Minibinder replacements against an archaeal BFD-like [2Fe-2S]-binding domain-containing protein

Target sequence: MTSKVKVNMRLCGKTHHIAVDMMEDGTFSCKIDSDCVNVQEFSEGLEKITLVDLTDKAKSGIVDRYCNCRMSANCLAPAGVISAGWMEAGMISRNNARRNKTNDVEFVVD

Starting binder: HREFFEKNLEIDPEEAERLFDKKVEKFDKVLDDYERKNGKKPTPRRTQRLMEGFFEENSDEMDDFFGDNEQDEQNFRMEFTKEFLLR

Backbone model:
Amino acid sequence: MTSKVKVNMRLCGKTHHIAVDMMEDGTFSCKIDSDCVNVQEFSEGLEKITLVDLTDKAKSGIVDRYCNCRMSANCLAPAGVISAGWMEAGMISRNNARRNKTNDVEFVVD
Amino acid sequence: HREFFEKNLEIDPEEAERLFDKKVEKFDKVLDDYERKNGKKPTPRRTQRLMEGFFEENSDEMDDFFGDNEQDEQNFRMEFTKEFLLR
């Protein structure tokens, strides 16, 4: 079964459609459908993700890609990959995800 | 597992460990039953699918224990997943 997350970057106007699927060996395949060249570059290093990549920030290949790609530090695509991976691994309850729908970063401006 | 719960959960780590040990024991029986019926251990992917079904069947107890503390539930689930998929 595939777990999906949509990342809506309102300021740049991009939407990243992230799909993560657990393989038979327990690794994860991540595909990102995005018009953003930098997110596309980020996704090219994510075809095989491990549970360690999803859970140990210090050793995460996801974090490493984020640090070494030209994507904006403000981009939420890396968080989207981790969130979809957590749901695919069962670390986020599908019922909780369905009930809450989103985690967001809301600007608070007077 | 106790050290993880003490460090990462807001709820009582001793109660969380008690629930964890109980659920580990029950899920081990699910895996044993699978092996008995199928003649082989489940793959990691199959193990995750069994685990998802297991938590769905146990959702009332999980909801009772964690209530609205979804972060603690996620941390609990992460530790449970590591127990069975990083062996």

All structures and binding outcomes here are computed predictions, untested by experiment.

1. Binder R45→K with R49→P is predicted to be unfavorable for binding. In the starting design, these helix 3 arginines form salt bridges with target E24 and E88, respectively. The mutant cannot be placed reliably on the target. Proline removes a charge and tends to disrupt helices, so it is the likelier cause, though neither replacement is isolated.

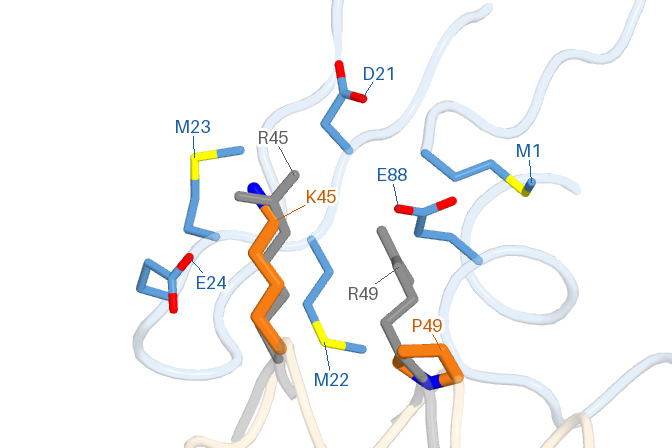
Binder R45→K and R49→P near target M1, M22, E24 and E88, with old side chains gray, new ones orange and target residues blue. Dashes in these pictures mark polar contacts in a single prediction; some don't hold up in repeat predictions, and the text doesn't count them.

2. The R49→E, M78→G, K82→I, L86→I mutant is predicted to perform worse than the starting design. No dependable complex emerges. Glutamate at 49 may repel target E88, and glycine removes the side chain that lay against target W86 and M91. Any share due to binder positions 82 and 86, formerly against target T55 and L51, is unknown.

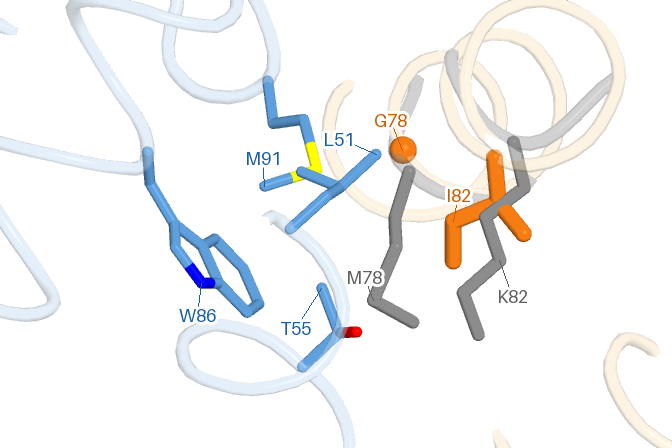
Binder M78→G and K82→I near target L51, T55, W86 and M91.

3. The modeled complex suggests that Q48→N with R77→K leaves binding about the same. N48 still rests against target M22 and A89, and its hydrogen bond moves from the backbone of target E88 to that of A89. K77 only grazes target G90, whereas arginine bonded to that backbone and touched target M91 and S93. The contacts do not explain why this loss is tolerated. The starting design stays.

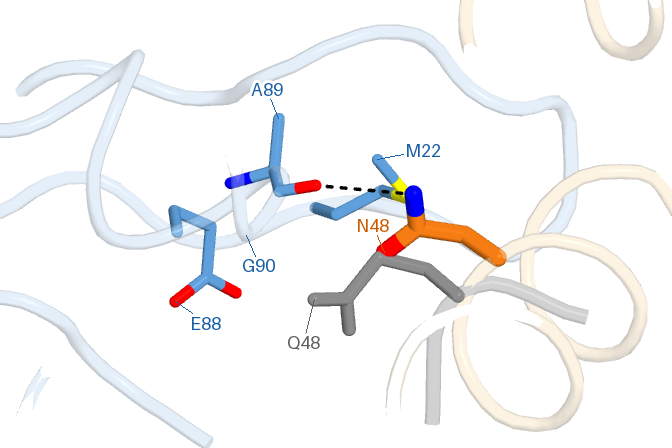
Binder Q48→N near target M22, E88 and A89.

4. With P44→N and E52→L, predicted binding deteriorates relative to the starting design. P44 sat against target loop residues D25 and G26, while E52 brushed target R94. Leucine offers that arginine no complementary charge, but the mutant's placement is too uncertain to establish a cause.

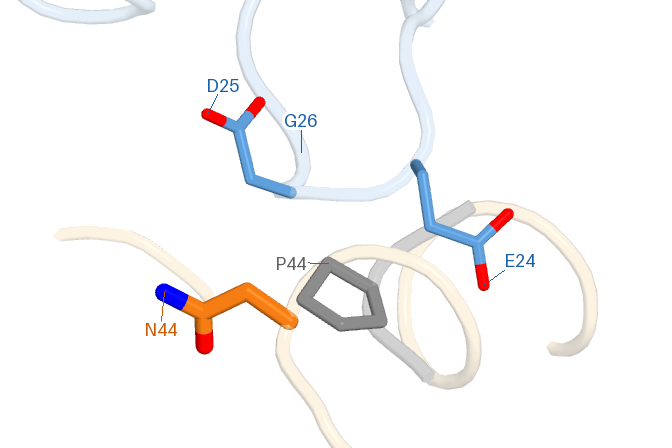
Binder P44→N near target E24, D25 and G26.

5. Applied to this binder, R45→K with E70→L is predicted to be beneficial. K45 retains the salt bridge to target E24 and contact with M22 and M23, losing a hydrogen bond to the M22 backbone. L70, in helix 4, gives up polar links to target R99 and N100. These losses do not account for the gain, although the result strengthens the suspicion of proline in mutant 1. Both replacements carry forward.

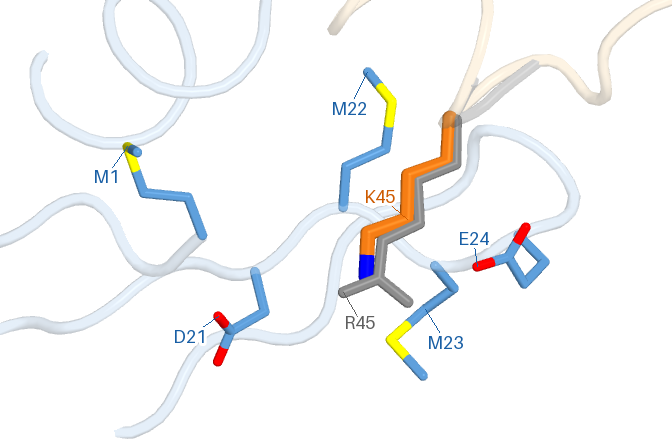
Binder R45→K near target M22, M23 and E24.

6. Q48→V with Q74→N is favorable in the prediction. Valine loses the hydrogen bond to the target E88 backbone but stays against target M22 and A89, a nonpolar patch that plausibly suits it. N74 touches target I92 as well as W86. Nearby, binder R49 now bonds to the target E88 backbone, and binder E52 and L70 settle against target G90 and N96. Both replacements are kept.

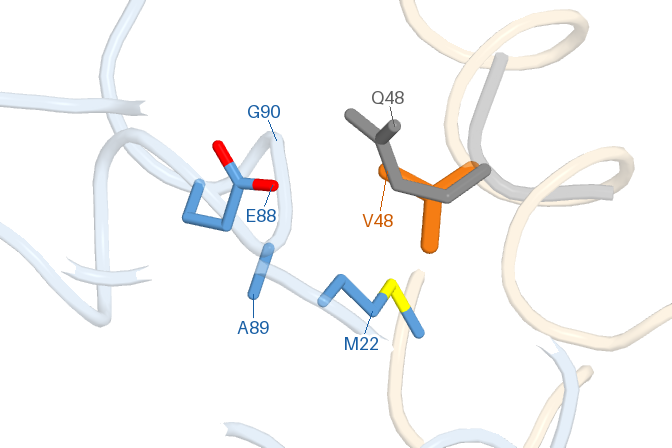
Binder Q48→V near target M22, E88 and A89.

7. The P44→K, F65→V, T81→V mutant is predicted to perform better than the best design so far. K44 stays against target D25 and G26 and adds a backbone-to-backbone hydrogen bond with target E24, possibly using the amide hydrogen that proline lacks. V81 meets target L51 and M91 as threonine did, but is wholly nonpolar. Position 65 makes no lasting target contact either way. All three carry forward, with the credit unresolved.

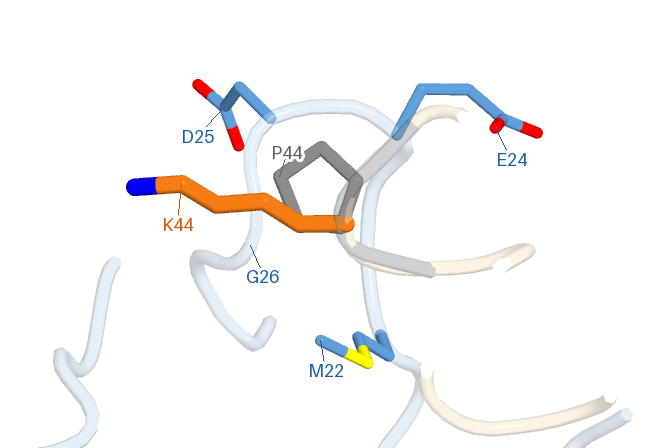
Binder P44→K near target E24, D25 and G26.

8. The modeled complex suggests that R49→Y with L70→Y greatly loosens binding versus the best design so far. Y49 no longer engages the target, forfeiting the salt bridge and backbone hydrogen bond to target E88, and binder E52 leaves target G90. Y70 touches target N96 just as leucine did, so losing the arginine is the more plausible cause.

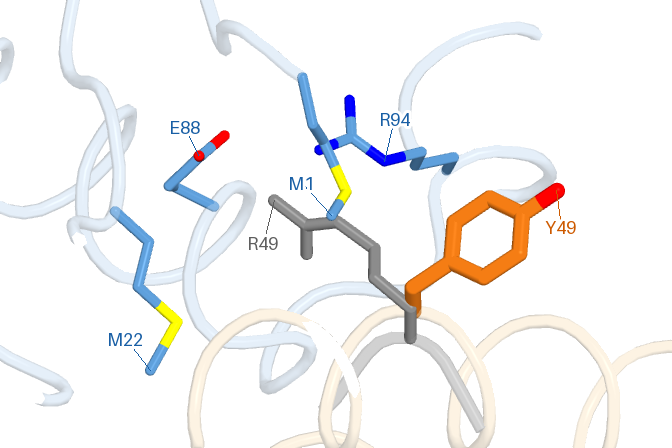
Binder R49→Y near target M1, E88 and R94.

9. With V48→Y and E56→H, predicted binding persists essentially unchanged. Tyrosine keeps target M22 and A89 and also reaches G26 and F28. However, H56 loses the hydrogen bond to target N95, and binder T43 and K44 lose theirs to target E24. Gains and losses may cancel, and neither replacement is kept.

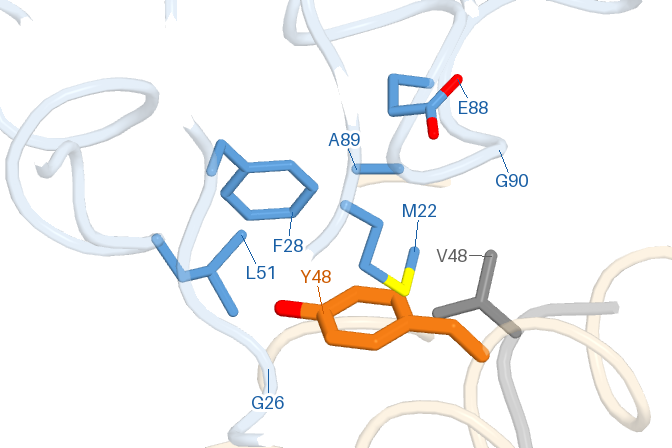
Binder V48→Y near target M22, G26, F28 and A89.

10. Together, K45→Y, E73→H, R77→L and V81→S are predicted to be strongly detrimental. New hydrogen bonds form from Y45 to target M1, H73 to target N96, and S81 to target A89 and G90. Yet position 45 loses its positive charge beside target E24, L77 loses the bond to the target G90 backbone, and S81 no longer touches target L51. The added polar contacts apparently cannot compensate.

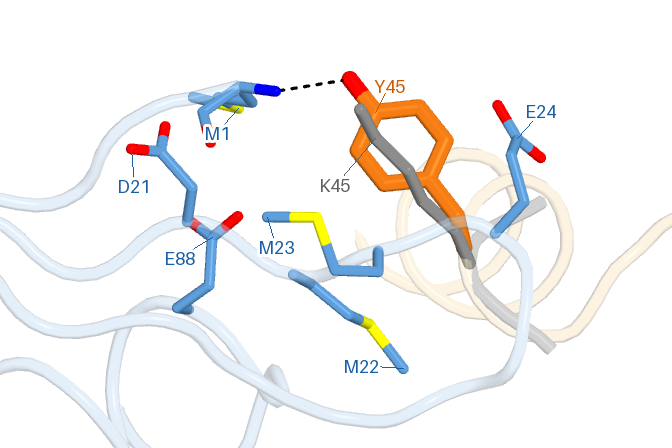
Binder K45→Y near target M1, M22 and E24.

11. E52→K with N74→G is computed to be unfavorable. E52 formed a salt bridge with target R94, which lysine cannot do. K52 instead bonds to the target E88 backbone, while binder R49 loses its own bond there. G74 only skims target W86 and M91, where asparagine sat against W86 and I92. Either the charge reversal or the missing side chain could be responsible.

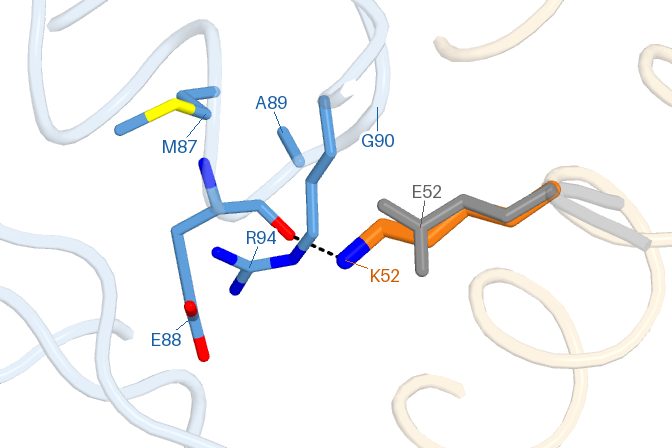
Binder E52→K near target E88, G90 and R94.

12. The V48→Q, N74→Q mutant is predicted to perform far worse than the best design so far. This reverses mutant 6. Q48 regains its bond to the target E88 backbone, binder R49 loses its own, and binder E52 leaves target G90. Since Q74 retains target W86 and I92, the likelier problem is glutamine at 48 unsettling its neighbors.

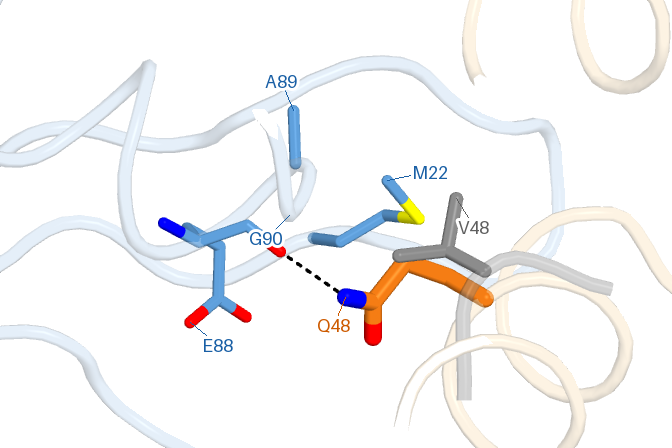
Binder V48→Q near target M22, E88, A89 and G90.

13. The modeled complex suggests that Q71→H, N74→D and N75→L do not appreciably change binding. D74 keeps target I92 but loses W86, and binder E56 loses its bond to target N95. Binder positions 71 and 75 had only glancing contact with target W86, which may explain their tolerance. The best design so far stands.

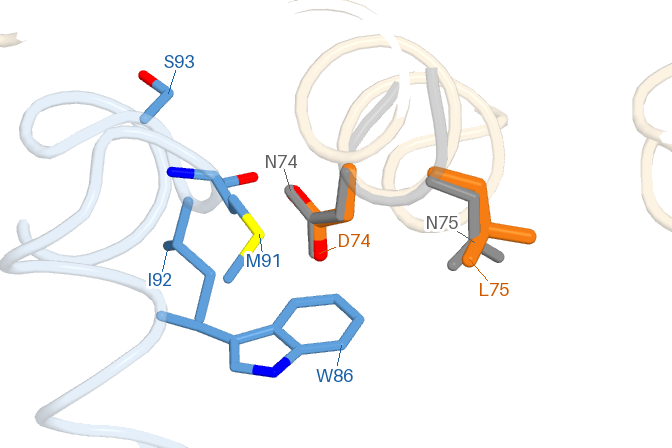
Binder N74→D and N75→L near target W86 and I92.

14. With H1→P, K23→L, E25→P and E56→D, predicted binding improves. Binder position 1 at the terminus and positions 23 and 25 in helix 2 have no persistent target contact before or after. The shorter D56 loses the hydrogen bond to target N95. The contacts leave this improvement unexplained. All four replacements carry forward.

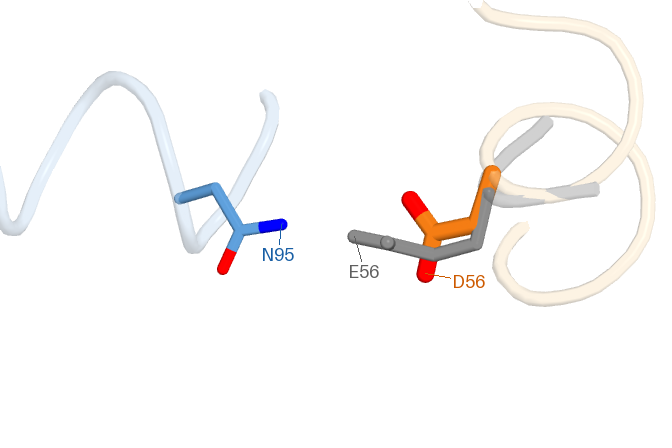
Binder E56→D near target N95.

15. Applied to this binder, T43→R, N75→W and R77→I are predicted to be highly detrimental. R43 loses threonine's hydrogen bond to target E24, and binder K44 loses its backbone bond there too. I77 keeps target M91 but gives up G90 and S93, while W75 finds no stable partner. Weakened contact with both target loops may underlie the drop.

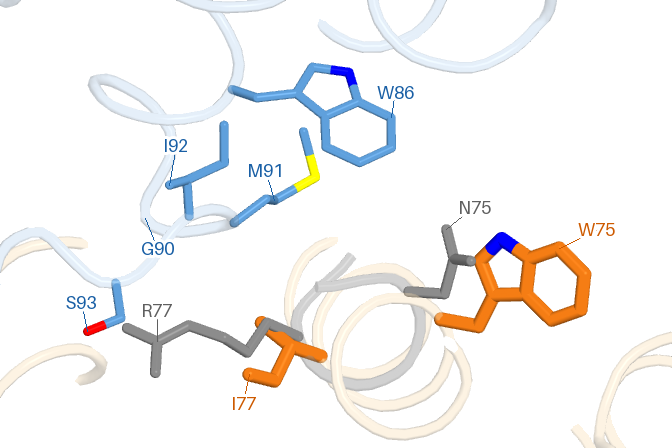
Binder R77→I and N75→W near target W86, G90, M91 and S93.

16. The combination T43→I, K45→A, E73→Y and R77→D is predicted to be very unfavorable. The mutant has no trustworthy bound arrangement. The old side chains engaged target E24 (binder T43 and K45), N96 (binder E73), and G90, M91 and S93 (binder R77), so several supports are probably lost at once.

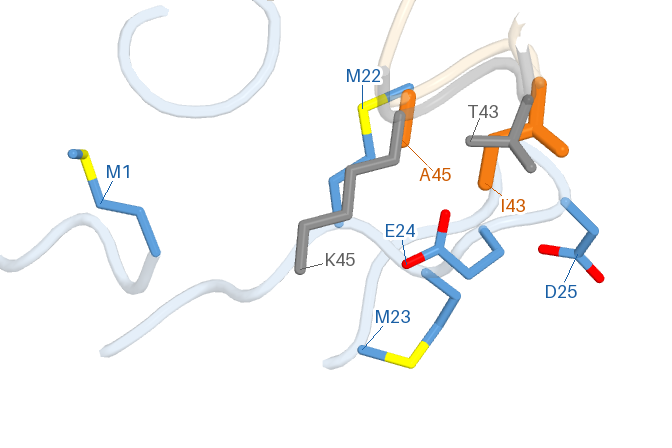
Binder K45→A and T43→I, laid onto the earlier design's pose, near target M22, M23, E24 and D25.

The best design overall is mutant 14, which combines the replacements of mutants 5, 6, 7 and 14. It is predicted to bind far better than the start, with a confidently modeled interface.

Final binder: PREFFEKNLEIDPEEAERLFDKLVPKFDKVLDDYERKNGKKPTKKRTVRLMEGFFDENSDEMDDVFGDNLQDENNFRMEFVKEFLLR

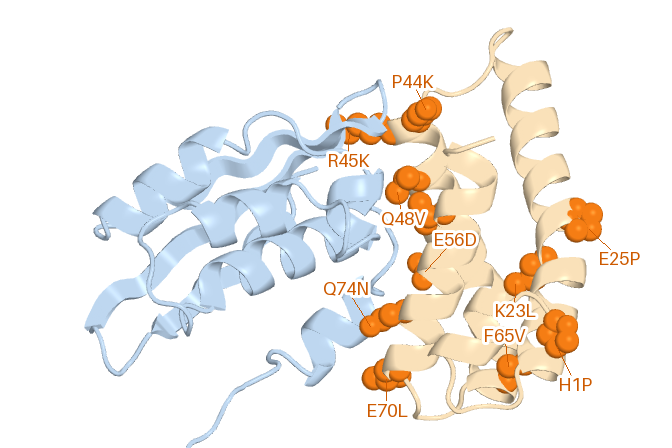
The whole final complex, with the target pale blue, the binder pale orange and side chains that differ from the start as orange spheres.

The predictions favor a binder that holds two target stretches, M22 to G26 and W86 to N96, mainly through helices 3 and 4. Because every mutant combines replacements, individual preferences are inferences. Around target E24, they favor a hydrogen-bonding threonine at binder 43, a backbone able to bond at 44, and a positive side chain at 45. Binder 48 suits valine against target M22 and A89, with tyrosine tolerated. Binder R49 and E52 supply complementary charges to target E88 and R94.

On helix 4, the predictions favor asparagine at 74 beside target W86 and I92, with aspartate tolerated, and a long positive side chain at 77 near the target G90 backbone. Nonpolar binder M78, V81, L85 and L86 cover the patch formed by target L51, W86 and M91. The predictions disfavor combinations that replace binder R49 or E52, remove the positive charge at 45 or 77, return glutamine to 48, or put proline or glycine at the helical contact positions 49, 74 and 78. Extra hydrogen bonds are no assurance of better predicted binding when charge pairing or nonpolar contact is lost with them.